# Fitting a helical minibinder to a WG repeat-containing protein

The site on this WG repeat-containing protein from Myxococcia posed a mixed chemical problem. Its strands and loops placed nonpolar side chains beside arginines, a histidine and backbone polar groups, so a binder had to cover greasy surface without stranding charges or hydrogen-bonding atoms.

Target sequence: MLSWVVLWASASGCAAAPPKGWQQGGAELMIPRARWFNGDAVVDVDHDGRVLLNGKHVLNVDRAGRAYDPYDAPVALLGSDGHLVGPDDEPMGWVGAGEAILPGDDGPWVVVAPSGEVVRTNDDGDPVPFGLWVGCNQIPHTLQACTLVSHLVGIHIREMRKRRRGGVSVGVGVGVGVGFGP

Starting binder, 65 residues: GKVTEEQYLKADDETMDWIDKNYGKKLLEEISKGNYKEAEKIIKEAAKKFNKRLEQKLEQIKEEQ

Here is the predicted structure of the unmutated complex.
């Protein structure tokens, strides 16, 4: 009998608080039309801030440094000083124009060169290739936007690849290749 | 002069369209073959061309104002 009341209370009271300053915004970004090629991952960025991973809408970013999911829930706010903060003010690292740092680290885990080359740091501290951007020009505002996308979407790509390595018993081709026919 | 956001978005779209026309087919072909080293070379050149052409378009817009 009280399931409507419980559902309403859950919907109205359970959301994490947006990052401090969410309404005011943070860093000034310019969102390019750009594409990041990273092996079997293709990330598209559109001027309206929509971010697609292999054609699936996974993130929005805006000119004021807000990142939010496809349902408008806050994911992170990039401050004008480069600090990235999630809901409930959870630290999410640091993002500059060409470098991003994981929370608690003192060096970059991903680097985006003005040429578009992307490298990441593996678990042993060595640089490894992490794809190439087209459309991220050399001005800081667009490079920082691409770096933010590489930080947020790149964490997801890295984690998915770790899980495939750790336990895939299904044959090759089950993942991304099947989803992209012509 | 200044470049409006609308002018930037148009220039950016035109530049990406040019990239797709000039590099898109070859890039898809190399990726489908698994020739990722060749694809990387194509993407690297495309990225450089994108930046150069966009910069030229934006500079022309500034000069016209």

Each mutant was built on the best design so far, called the template, and compared with it. All structures, and every gain, loss or lack of change described here, were computed rather than measured.

## 1. E5→Q

With E5→Q, predicted binding was essentially unchanged. E5, in the binder's first helix, had formed a salt bridge with target R63. Glutamine hydrogen-bonded to that arginine and also touched target M30, suggesting that a neutral polar group could substitute for the charge. The template kept E5.

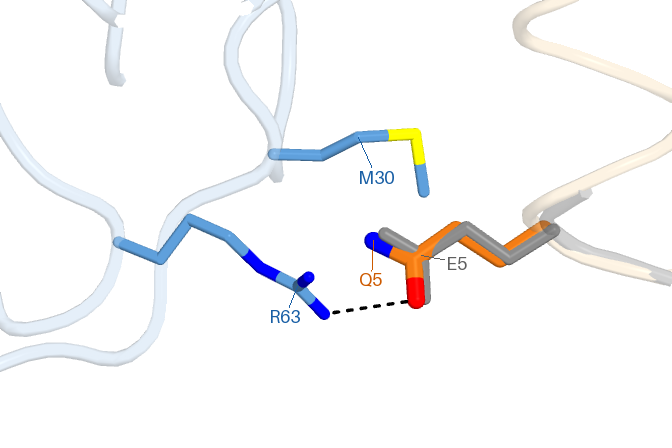
E5→Q beside target M30 and R63, with the old binder overlaid on the new pose, the old side chain gray, the new one orange and target residues blue. Each close-up shows one of several predicted models, with close polar atoms joined by dashes; the text goes by what most predictions agree on, which may be fewer bonds.

## 2. A47→Y

A47→Y gave a poorer predicted binder and was dropped. The alanine, in the second helix, had rested against target V134. The mutant could not be placed reliably, so it remained an inference that a bulky ring lacked room where a methyl group had fitted.

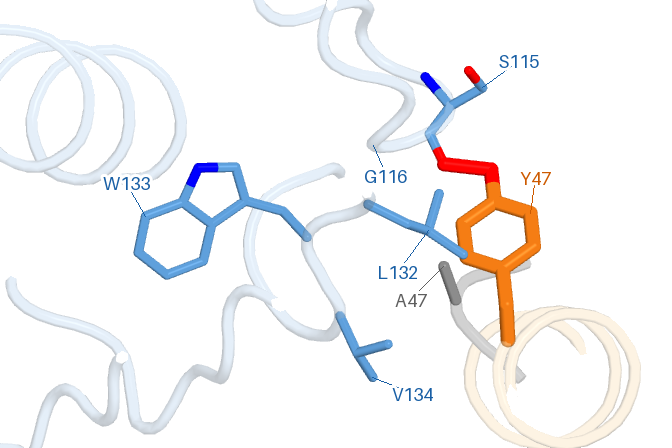
A47→Y with target L132, W133 and V134.

## 3. Y8→Q/D12→E/A46→K

Y8→Q/D12→E/A46→K reduced predicted binding. Binder Y8 had lain against target M30, D12 had hydrogen-bonded to target H47 and the R33 backbone, and A46 had only grazed target V134. The new pose was uncertain. Losing the ring or lengthening the acid might have spoiled the fit, but no single replacement could be blamed, and none was kept.

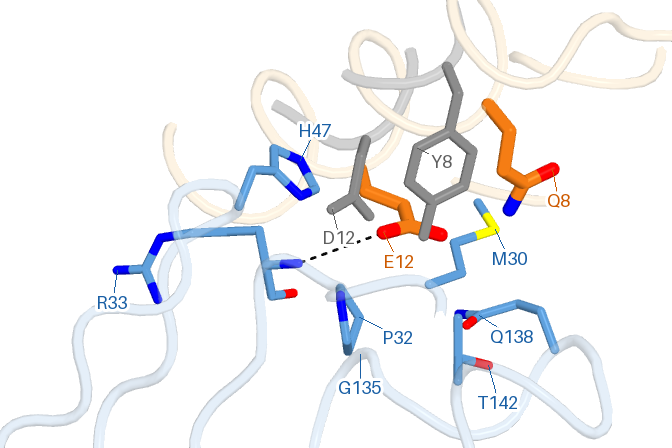
Y8→Q and D12→E with target M30, P32, R33, H47 and G135.

## 4. E40→Q

The modelled interface was about as good after E40→Q. Neither side chain at this second-helix position held a persistent contact with the target, which probably explained why removing the charge mattered little. E40 stayed.

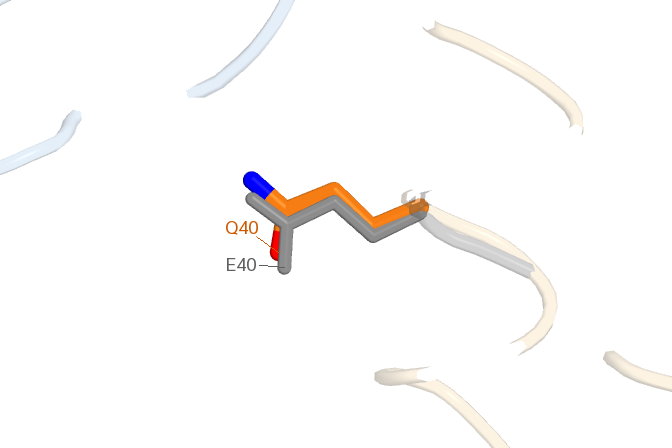
E40→Q, with the old binder overlaid on the new pose and no target residue near enough to draw.

## 5. M16→W

M16→W was predicted to strengthen binding greatly, and this mutant became the template. In the first helix, methionine had contacted target R33, A34 and V134. Tryptophan retained these partners, reached target F180 and hydrogen-bonded to the R33 backbone. Its indole offers both a broad nonpolar face and an NH donor, a plausible match for backbone beside hydrophobic surface.

The binder also shifted. Its Y8 gained contacts with target H47 and P140, and its I19 with F180, while its D17 and D20 lost salt bridges to R33 and R35, respectively.

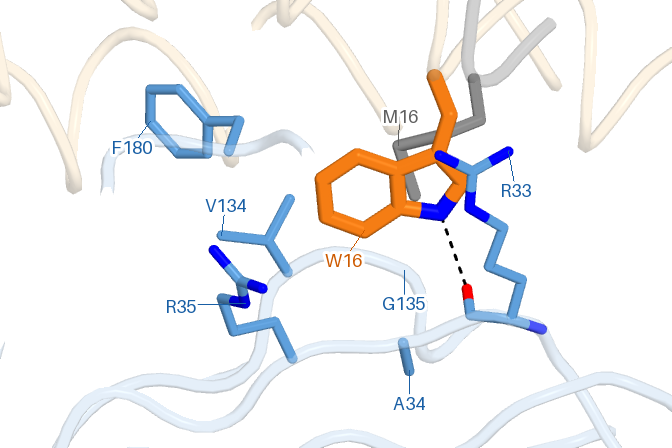
M16→W with target R33, A34, V134 and F180.

## 6. D12→Q/I43→F

The modelled interface improved with D12→Q/I43→F, and both replacements were carried forward. Q12 gave up the aspartate's contacts with target H47, but touched P32 and hydrogen-bonded to the backbone of G135 as well as R33, linking two target loops. Unlike a carboxylate, an amide can donate hydrogen bonds. In the second helix, F43 kept isoleucine's contacts with target F37 and L132, and exchanged V172 for R35 and V134.

The pose moved again: binder D17 regained its salt bridge, Y8 hydrogen-bonded to target N137, and W16 and I19 left target F180. Either replacement, or both, could have produced the gain.

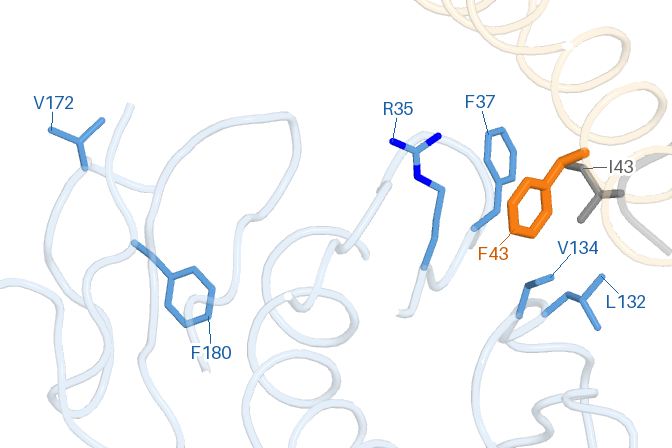
I43→F with target R35, F37, L132 and V134.

## 7. Y8→F

Y8→F made no appreciable difference to predicted binding. Removing the hydroxyl cost the hydrogen bond to target N137, but the ring still met M30, N137 and P140, and added T142. That bond therefore appeared dispensable. The template was left as it was.

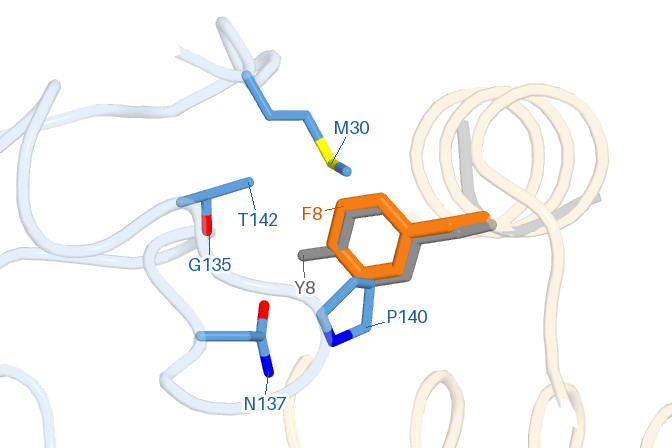
Y8→F with target M30, N137, P140 and T142.

## 8. Y8→F/L9→K/L27→F

Y8→F/L9→K/L27→F was a better predicted binder and became the template. Binder L27 had only brushed target R35 and F37, whereas the larger F27 settled against both and reached V42. K9 preserved leucine's contact with target H47 and added a backbone hydrogen bond to it, and binder Q12 now touched H47 too. F8 contacted target M30 and T142, leaving N137 and P140.

Fuller coverage of the strands by F27 was a plausible explanation, especially as Y8→F alone had been neutral, but its effect was not separated from that of K9.

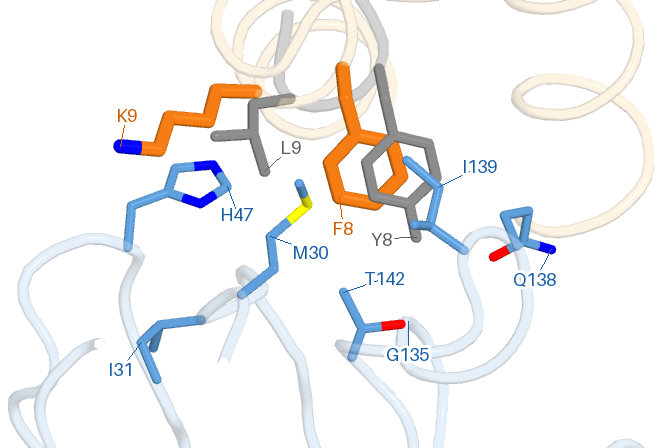
Y8→F and L9→K with target M30, H47 and T142.

## 9. W16→D/D17→Q/F50→I

Predicted binding was sharply reduced by W16→D/D17→Q/F50→I, which was discarded. W16 had covered target R33, A34, R35 and V134, D17 had paired with R33, and binder F50 had lain against target V134 and G135. No dependable pose emerged. Removing two aromatic rings and a salt bridge, while introducing an acid beside nonpolar surface, offered several possible causes.

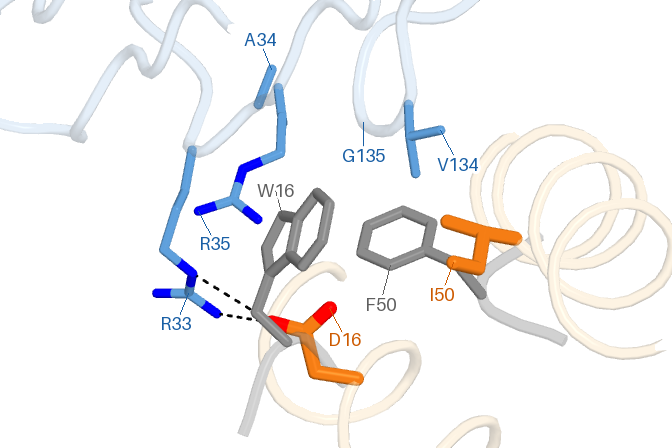
W16→D and F50→I with target R33, A34, R35, V134 and G135.

## 10. F43→G

With F43→G, the modelled interface deteriorated severely. Phenylalanine had spanned target R35, F37, L132 and V134, but glycine scarcely reached F37 and L132. Binder I31, A39 and E40 also lost contact with target F37. The ring thus seemed to support a whole cluster of contacts, and glycine may additionally have loosened the helix. F43 was retained.

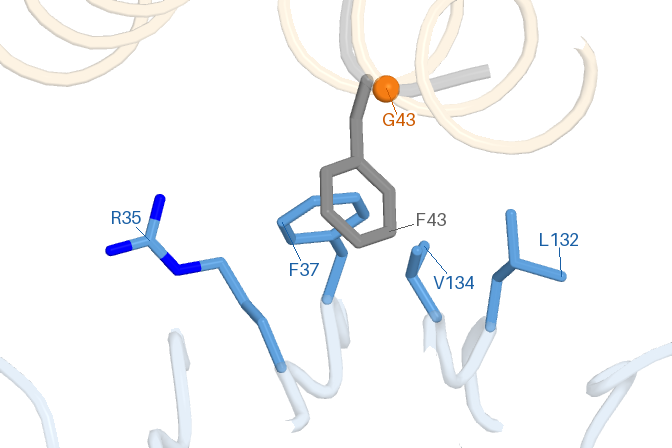
F43→G with target R35, F37, L132 and V134.

## 11. F8→I

F8→I left predicted binding about level. Isoleucine kept the contact with target M30 and traded T142 for Q138. Nearby, binder Q12 gained a hydrogen bond to Q138 but lost its packing against target R33. Position 8 apparently accepted a branched hydrophobic side chain as readily as a ring. The template kept F8.

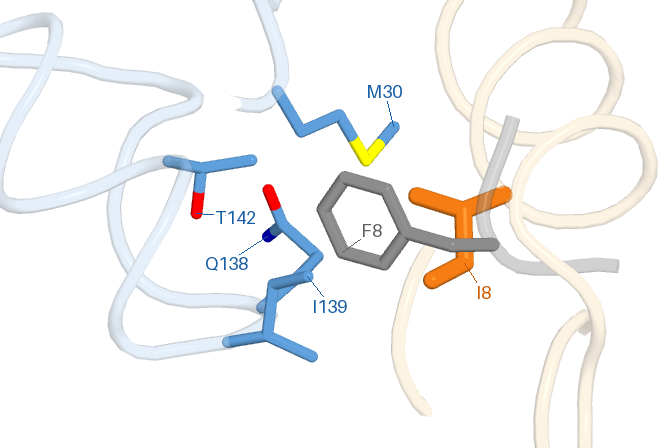
F8→I with target M30, Q138, I139 and T142.

## 12. W16→M

The reversal W16→M was predicted to weaken binding, so W16 stayed. Methionine touched target R33, V134 and F180, but lacked tryptophan's contacts with A34 and R35 and its hydrogen bond to the R33 backbone. Single replacements had now favored tryptophan in two different templates.

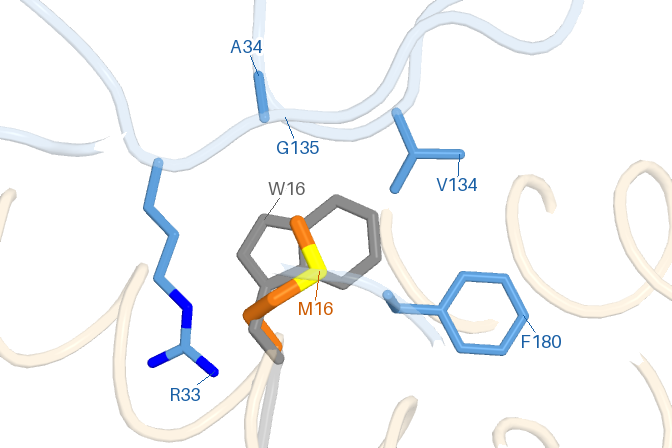
W16→M with target R33, A34, V134 and F180, the old binder overlaid on the new pose.

## 13. E5→Y/W16→Y/A39→I

E5→Y/W16→Y/A39→I produced a much poorer predicted binder and was not adopted. Y5 still touched target M30 and R63 but could not form the salt bridge. Y16 remained against target R33 and A34, lost R35 and V134, and hydrogen-bonded to the backbone of F180 instead of R33. I39, like alanine, contacted target F37.

As the pose shifted, binder D20 lost its salt bridge to target R33, and binder F27 left target F37 and V42. The cost could not be assigned to one replacement.

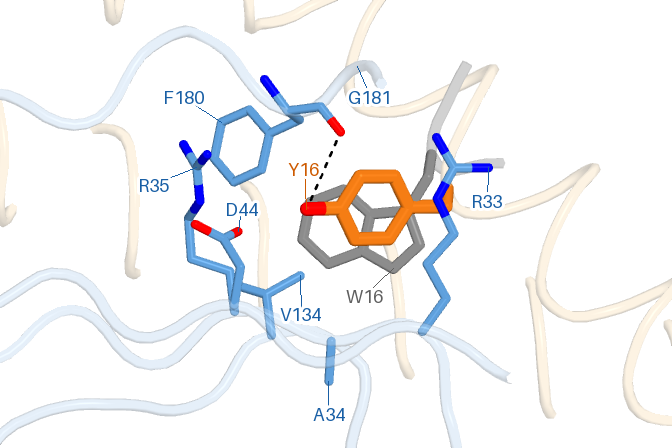
W16→Y with target R33, A34, R35, V134 and F180.

## 14. F43→Y

After F43→Y, predicted binding was much the same. Tyrosine preserved the ring's contacts and added hydrogen bonds to the backbone of target R35 and L132. Elsewhere, binder D20 lost its salt bridge to target R33, and binder F27 its contact with R35. These losses, or the cost of stripping water from the hydroxyl, may have offset the new bonds. F43 remained.

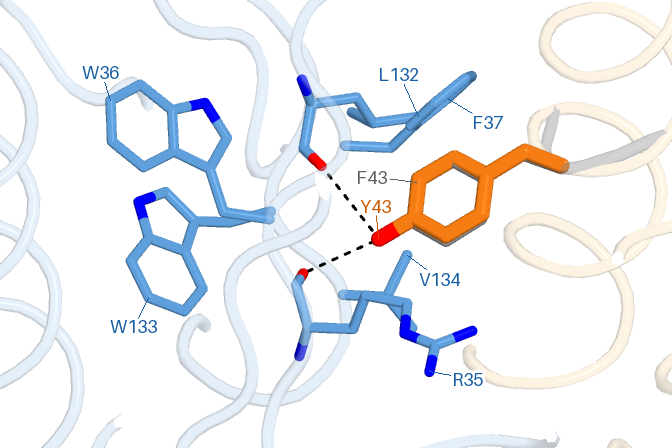
F43→Y with target R35, F37, L132 and V134, the old binder overlaid on the new pose.

## 15. Q12→D/I31→T

The modelled interface deteriorated with Q12→D/I31→T, and neither replacement was kept. Aspartate hydrogen-bonded to target H47 and the R33 backbone, but lost glutamine's contact with P32 and bond to G135. Binder I31 had leaned on target F37, while the smaller, more polar threonine only skimmed F37 and G173. Either loss could have contributed.

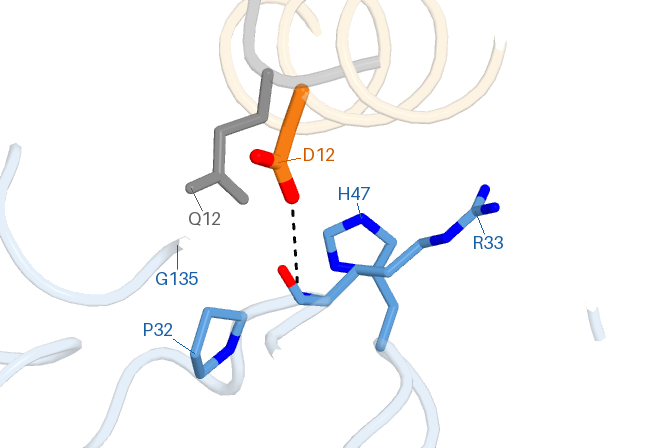
Q12→D with target P32, R33, H47 and G135.

## What this target wants from a binder

The best design was mutant 8, a far better predicted binder than the starting sequence, with a confidently modelled interface. It carried Y8→F/L9→K/D12→Q/M16→W/L27→F/I43→F.

Final sequence: GKVTEEQFKKAQDETWDWIDKNYGKKFLEEISKGNYKEAEKIFKEAAKKFNKRLEQKLEQIKEEQ

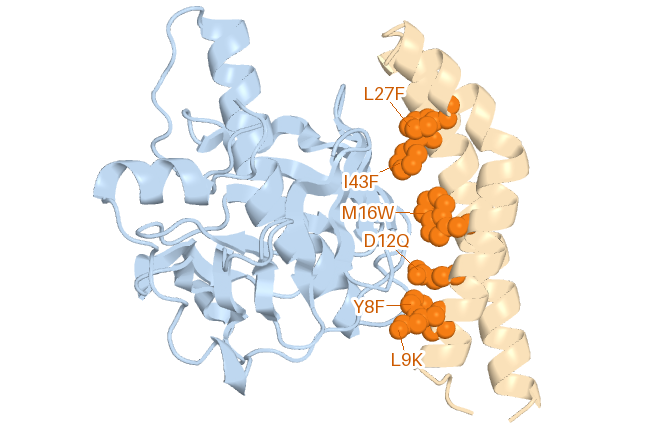
The whole final complex, with the target pale blue, the binder pale orange and side chains that differ from the start as orange spheres.

The predictions most clearly favored two anchors on the binder: tryptophan at 16, covering target R33 to R35 and V134 while bonding to backbone, and phenylalanine or tyrosine at 43, over target F37 and L132. They also favored designs with glutamine at 12 bridging target loops, lysine at 9 beside target H47, and hydrophobic residues at 27 and 31 around target F37, although that evidence came only from combined replacements. Binder position 8 accepted tyrosine, phenylalanine or isoleucine against target M30, and position 5 accepted glutamate or glutamine. In the final model, binder D13, D17 and D20 all paired with target R33, and binder F50 covered target V134 and G135.

The predictions argued against shrinking either anchor or putting a bulky ring at binder position 47. Extra hydrogen bonds alone did not guarantee a better predicted binder.